# A minibinder on the strands and loops of TonB

The binder covered a group of β-strands and their neighbouring loops on the energy transducer TonB from Lysobacter. This surface combined exposed backbone, nonpolar side chains and scattered charges, and it was met by a minibinder of 67 residues.

Target sequence: MDLSRIRIVFAAGFAVSLLAACQQQPPPPPRVPSTELLAVDTPPPGYPEEVACDNIGGQVVLAMTVGVDGKPSSVEVFRSSGNAALDKAAEEGVRNWTFKPATRGGQAQPSRLQVPVNFNPPQERPQRCYMLDEQRRRGG

Starting binder sequence: QPPPDYLVVDRPYGDVYRVRFPFLWFDNGRPDLELVDVDVPADATPEEVEAAFQAAFERRRAERAAQ

Here is the predicted structure of the unmutated complex.
Amino acid sequence: MDLSRIRIVFAAGFAVSLLAACQQQPPPPPRVPSTELLAVDTPPPGYPEEVACDNIGGQVVLAMTVGVDGKPSSVEVFRSSGNAALDKAAEEGVRNWTFKPATRGGQAQPSRLQVPVNFNPPQERPQRCYMLDEQRRRGG
Amino acid sequence: QPPPDYLVVDRPYGDVYRVRFPFLWFDNGRPDLELVDVDVPADATPEEVEAAFQAAFERRRAERAAQ
């Protein structure tokens, strides 16, 4: 009983190939030359006099970020020298450093760097150390 | 967010970026800005790039201490 009706729709052989693959691949490195981070004014951190006079040295390693303005935006002691006065001197001594920031495609970029600061006691003891010794004896 | 702190300076292979890491050393009060190139996968996560940075730093630190 009942009619089975099959409508064969002629699928026109046109495939509407609307596959615009709009997936954006990561761009290649920019053609504008990248430029390097440059230290502009990076005086060595001050060596604490009392520590230097006691012939105590070492290395402090700081981790810092230089912002797009060429100034330190963060500074941390990454590896201690084992002496708190040296660590503090290193950390404080870099606060006012200036750099020319690195660029990518002509745009300034932040940079991370690690700054090893070596505190080497002078081979010949400075004369001011003998004055400090005398002060310690009087205060002692 | 991508870490914008590193420079890609070359693509030696389609799946590798060459990244330039700056290290500022002080030897006897003199600054020495060293630029170290490291190849990382082009799909490296920020954590993987940071690990490459730390590994390069420790390697150079050890090499300089042996001088």

All structures and binding changes were computed predictions, not measurements. Each variant was made from, and compared with, the best design up to that point, called the baseline.

## The binder's strands and their connecting loop

According to the structural model, p.Leu24His decreased binding to the target. Leu24, in the binder's first strand, had nestled against target Thr42, Trp97, Phe99, Leu113 and Val115, while its backbone hydrogen-bonded to that of target Gln114. The variant could not be placed reliably, but a polar imidazole probably suited these largely nonpolar surroundings poorly.

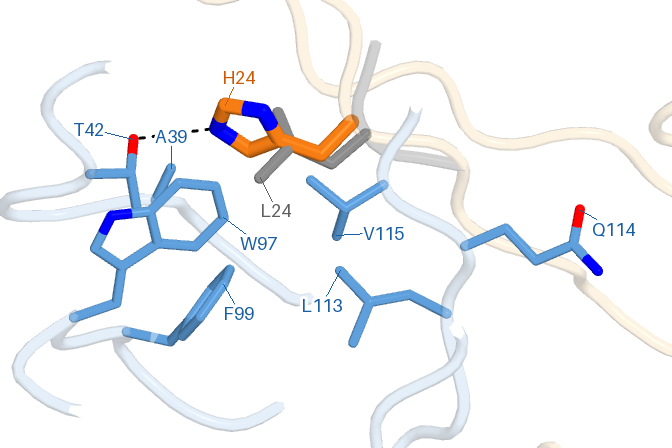
The p.Leu24His site, with the old side chain in gray, the new one in orange and target residues, including Thr42, Trp97 and Val115, in blue. Each close-up shows one of several predicted models, with close polar atoms joined by dashes; only those that persist from model to model count as bonds in the text.

The substitution p.Leu24Arg was likely a major setback. No dependable pose emerged to show what replaced the leucine contacts. Burying a charged group without a partner is costly, which may explain why arginine fared so badly here.

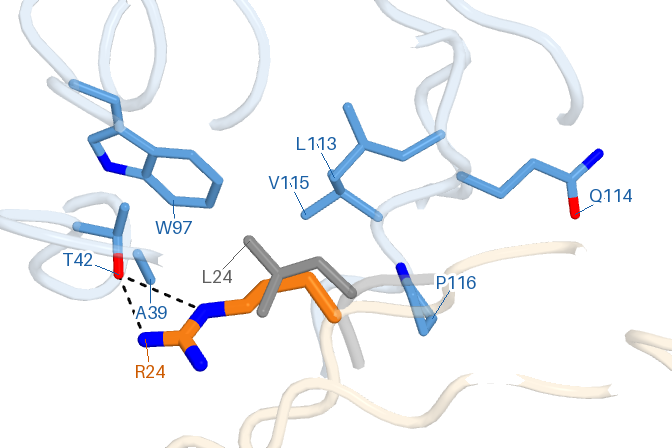
The p.Leu24Arg site, with target residues including Trp97, Leu113 and Val115.

The p.Asn28Ser variant showed essentially unchanged predicted binding. In the binder's connecting loop, Asn28 had hydrogen-bonded to target Asn120, whereas serine found no lasting partner, and packing shifted around binder Leu24, Phe26 and Leu33. The hydrogen bond appeared dispensable, but with no gain the baseline kept asparagine.

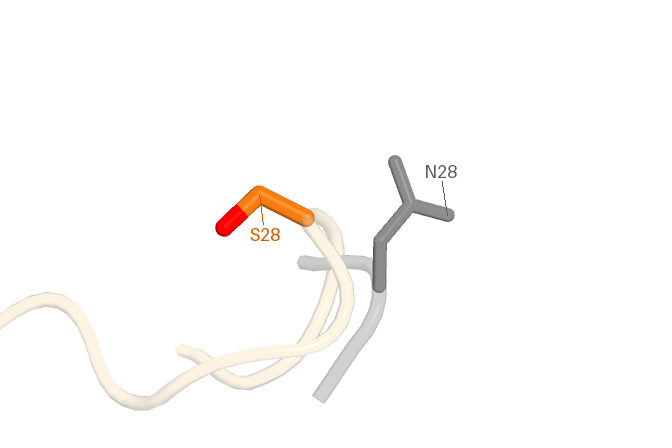
The p.Asn28Ser site, with the old binder laid onto the new pose.

Predicted binding of the target deteriorated after p.Leu24Ile. The variant's placement was uncertain, so its contacts could not be compared with leucine's. Isoleucine is equally large and also nonpolar, but branches closer to the backbone, suggesting that the patch around target Trp97 selected for shape as well as hydrophobicity.

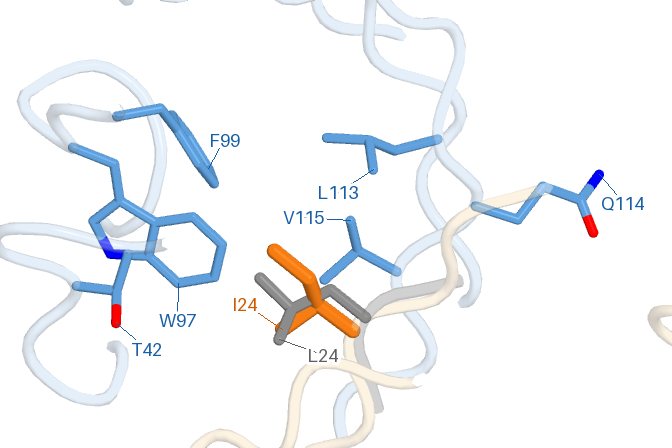
The p.Leu24Ile site, with target residues including Trp97, Phe99 and Leu113.

According to the model, p.Leu24Pro sharply decreased binding, and no trustworthy arrangement of the complex was obtained. Proline lacks an amide hydrogen and restricts the backbone, so it may have disrupted both the pairing with target Gln114 and leucine's side-chain packing. Leu24 stayed in the baseline.

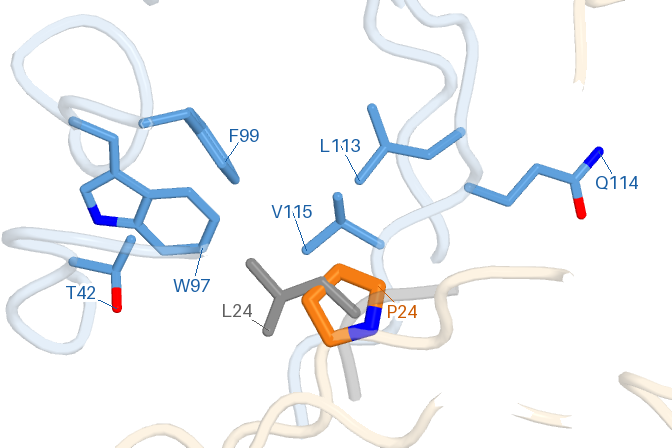
The p.Leu24Pro site, with target residues including Leu113, Gln114 and Val115.

The substitution p.Leu33Ala was likely a setback. Leu33, in the binder's second strand, had rested against target Leu38. The variant's pose was unreliable, but a lone methyl group plausibly fell short of that partner or gave the binder's own fold less support. Leucine was retained.

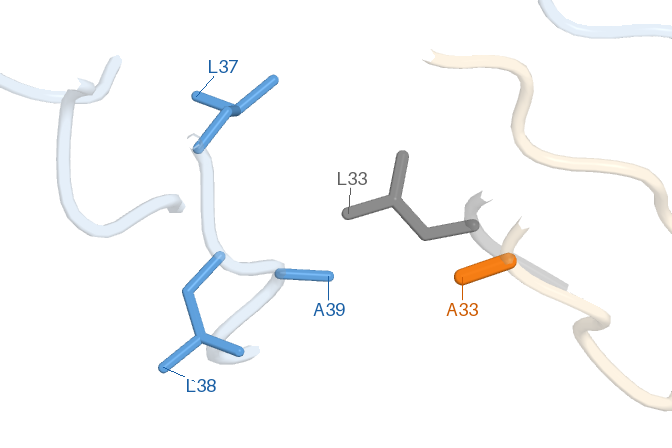
The p.Leu33Ala site, with target Leu37, Leu38 and Ala39.

## The helix beside target Arg79

The p.Arg61Gln variant showed greatly improved predicted binding. Arg61, on the binder's helix, had hydrogen-bonded to target Gln59 but also lain against target Arg79, bringing positive charges together. Neutral glutamine preserved the hydrogen bond, so relief of repulsion was the likeliest explanation.

Elsewhere, binder Phe26 gained contact with target Pro43 and binder Leu33 with target Leu37, while binder Leu24 and Phe26 lost some packing. Most of these shifts had also accompanied p.Asn28Ser, which made them less convincing causes. The Gln61 design became the baseline.

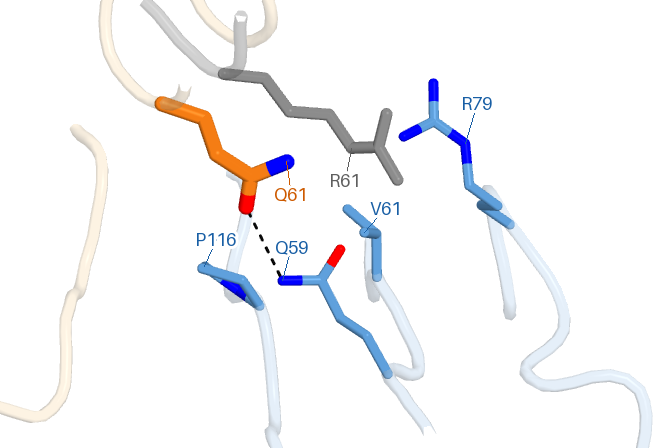
The p.Arg61Gln site, with target Gln59, Val61, Arg79 and Pro116.

## The binder's amino-terminal region

Predicted binding remained comparable after p.Pro4Phe. Binder Pro4 had only grazed target Pro110, and phenylalanine made no persistent contact. A larger nonpolar side chain apparently offered nothing without a surface to settle on, and it was not adopted.

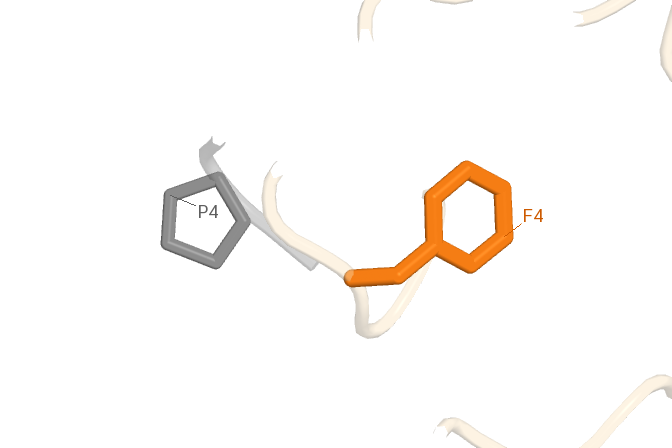
The p.Pro4Phe site, with the old binder laid onto the new pose.

According to the structural model, p.Pro2Ile increased binding. Neither residue at this loop position touched the target consistently, and a salt bridge between binder Glu50 and target Arg112 disappeared. The contacts did not explain the gain. Ile2 joined Gln61 in the baseline.

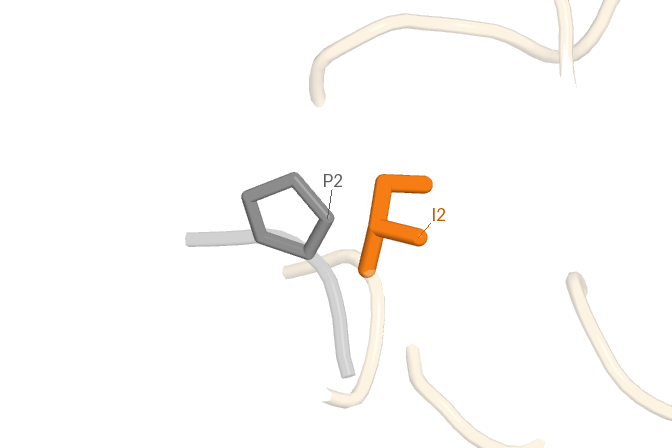
The p.Pro2Ile site, with no target residue near enough to draw.

The substitution p.Tyr13Gly was likely a wash. Neither tyrosine nor glycine engaged the target steadily from this binder loop, which was consistent with the ring contributing little to the interface. The baseline kept Tyr13.

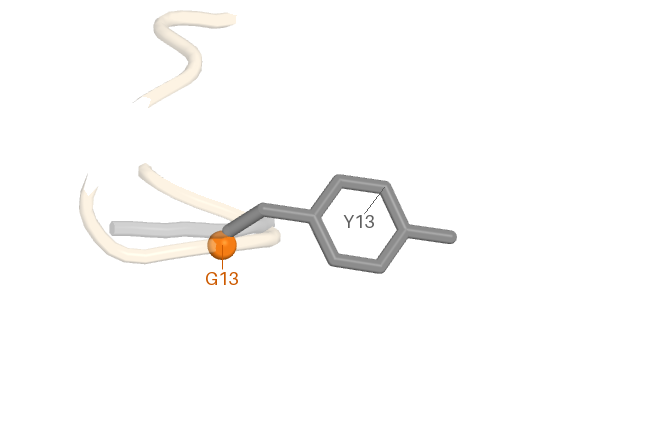
The p.Tyr13Gly site, with no target residue near enough to draw.

The p.Asp5Gln variant showed reduced predicted binding. In the baseline, binder Asp5 hydrogen-bonded to target Thr65, touched target Pro110 and Arg112, and paired with the latter's backbone. Glutamine preserved the packing and backbone bond and also reached target Ser111, but lost the bond to Thr65. That loss, perhaps with the removal of negative charge near Arg112, seemed to outweigh the added contact. Asp5 stayed.

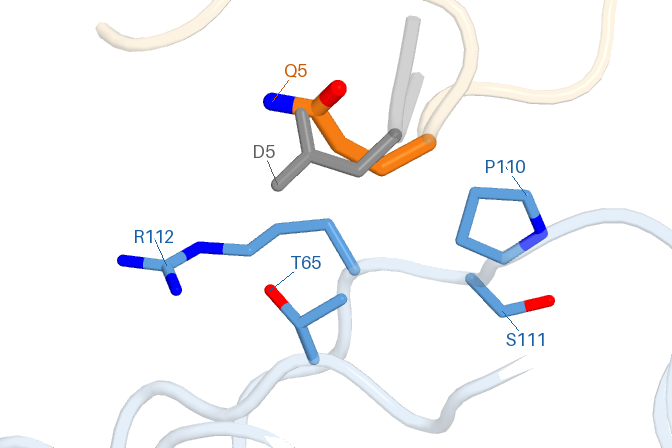
The p.Asp5Gln site, with target Thr65, Pro110, Ser111 and Arg112.

## The target strand from Arg112 to Gln114

Predicted binding of the target improved after p.Phe53Asp. On the binder's helix, Phe53 had lain across target Arg112, Leu113 and Gln114. Aspartate exchanged this packing for a hydrogen bond to Gln114, and binder Tyr6 gained one to Arg112. Because side chains alternate along a strand, Arg112 and Gln114 would present a polar face, which may have suited a carboxylate better than an aromatic ring. Asp53 was carried forward.

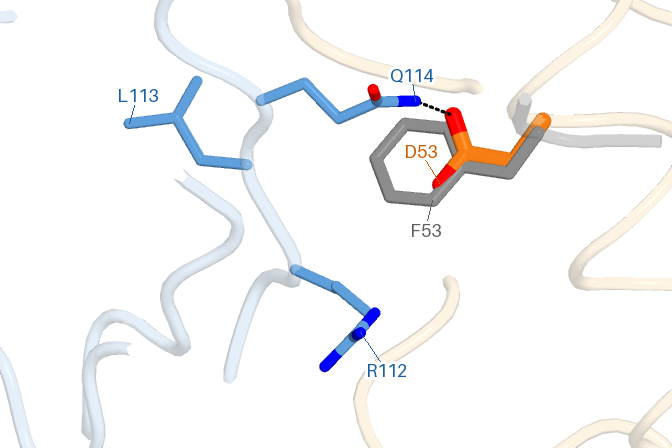
The p.Phe53Asp site, with target Arg112, Leu113 and Gln114.

According to the model, p.Pro22Ala left binding about the same. In the binder's first strand, alanine retained proline's contact with target Leu113 and its backbone bond to target Gln114, but no longer reached target Leu37 or Arg112. Binder Asp5 gained a salt bridge to Arg112 and left target Pro110, while binder Tyr6 lost its hydrogen bond to Arg112. These changes may have balanced out, and Pro22 remained.

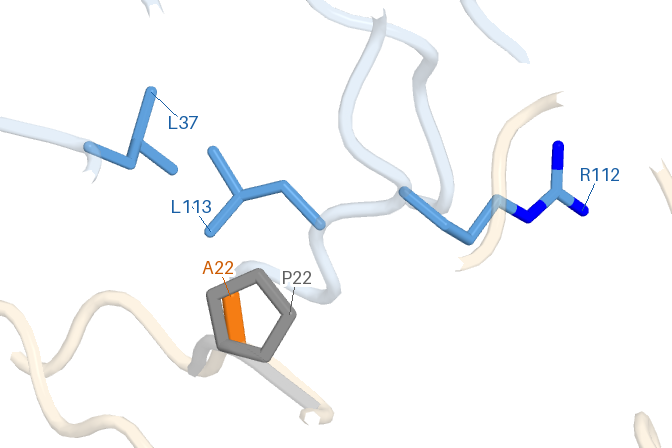
The p.Pro22Ala site, with target Leu37, Arg112 and Leu113.

## The binder's flanking loops and second strand

The substitution p.Gly29Ile was likely a severe setback. Gly29, in the binder's connecting loop, had merely brushed target Pro44, and the variant could not be positioned with confidence. So light a contact hardly explained the result. Glycine permits backbone angles that isoleucine resists, so the loop itself may have been distorted. Gly29 was kept.

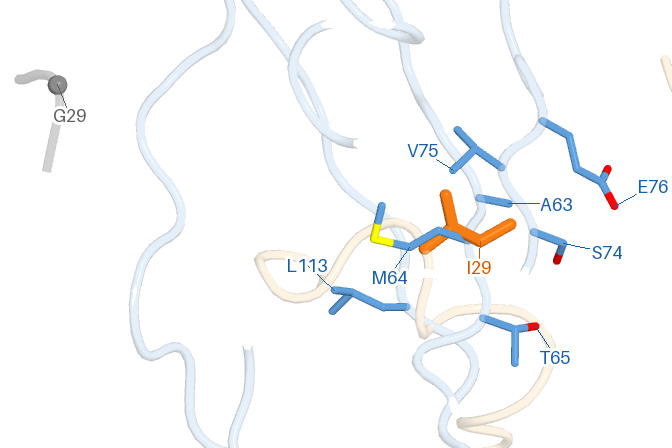
The p.Gly29Ile variant laid onto the earlier design's pose, with target residues including Ala63, Thr65 and Glu76.

The p.Tyr6Asp variant showed reduced predicted binding. Binder Tyr6 had leaned on target Arg112 and hydrogen-bonded to it, whereas aspartate made no stable contact despite its complementary charge. Binder Ile2 now touched Arg112, but binder Asp5 lost its hydrogen bonds to target Thr65 and the Arg112 backbone, along with its contact with target Pro110. The ring probably helped hold this loop in place, and the baseline kept it.

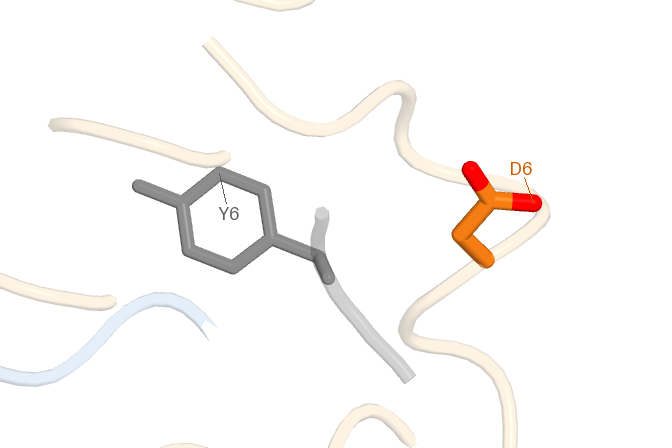
The p.Tyr6Asp site, with the old binder laid onto the new pose.

Predicted binding remained comparable after p.Leu33Met. Binder Leu33 had contacted target Leu37 and Leu38; methionine kept the former, left the latter and reached target Phe99 and Leu113. Binder Tyr6 also lost its hydrogen bond to target Arg112. Together with the alanine result, this suggested that position 33 needed nonpolar bulk but accepted different shapes. The baseline did not change.

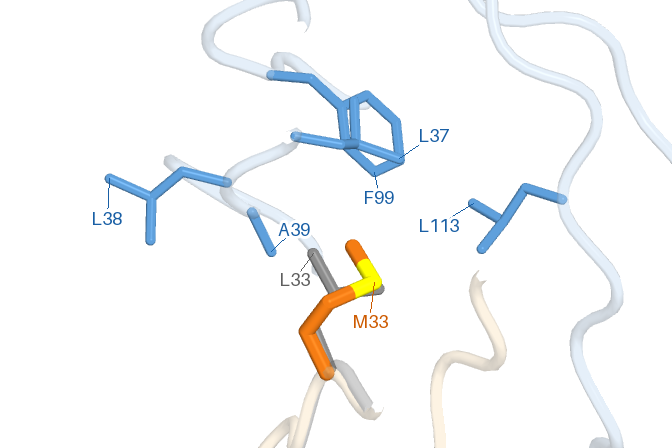
The p.Leu33Met site, with target residues including Leu37, Leu38, Phe99 and Leu113.

## The interface as a whole

The best design combined p.Pro2Ile, p.Phe53Asp and p.Arg61Gln, and its predicted binding was far better than that of the start.

Final binder sequence: QIPPDYLVVDRPYGDVYRVRFPFLWFDNGRPDLELVDVDVPADATPEEVEAADQAAFERRQAERAAQ

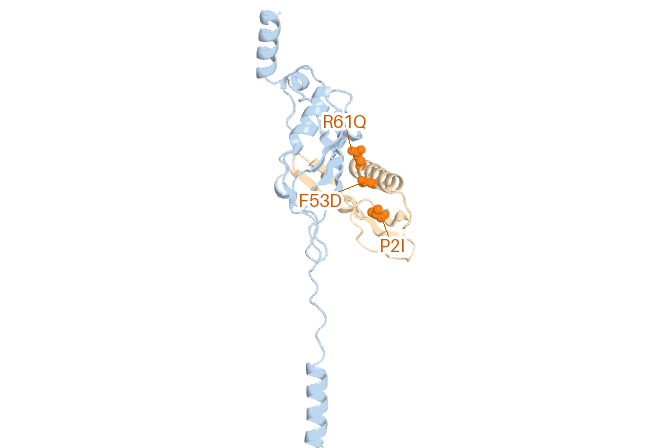
The final complex, with the target in pale blue, the binder in pale orange and side chains that differ from the start as orange spheres.

The predictions favored a binder strand paired with the backbone of target Gln114, with leucine at position 24 against target Trp97 and its neighbours. Binder Trp25, Phe26 and Phe57 supplied further packing, and binder Arg20 and Glu58 formed salt bridges to target Glu36 and Arg79, although these positions were never varied. Binder position 33 did best with a sizeable nonpolar side chain, either leucine or methionine.

On the binder's helix, the predictions favored aspartate at 53 facing target Gln114 and neutral glutamine at 61 facing target Gln59. In its loops they favored Asp5 beside target Thr65, Tyr6 against target Arg112, glycine at 29 and, for unclear reasons, isoleucine at 2. They argued against polar, charged, β-branched or proline residues at binder position 24, a small side chain at 33, a bulky one at 29, and positive charge next to target Arg79.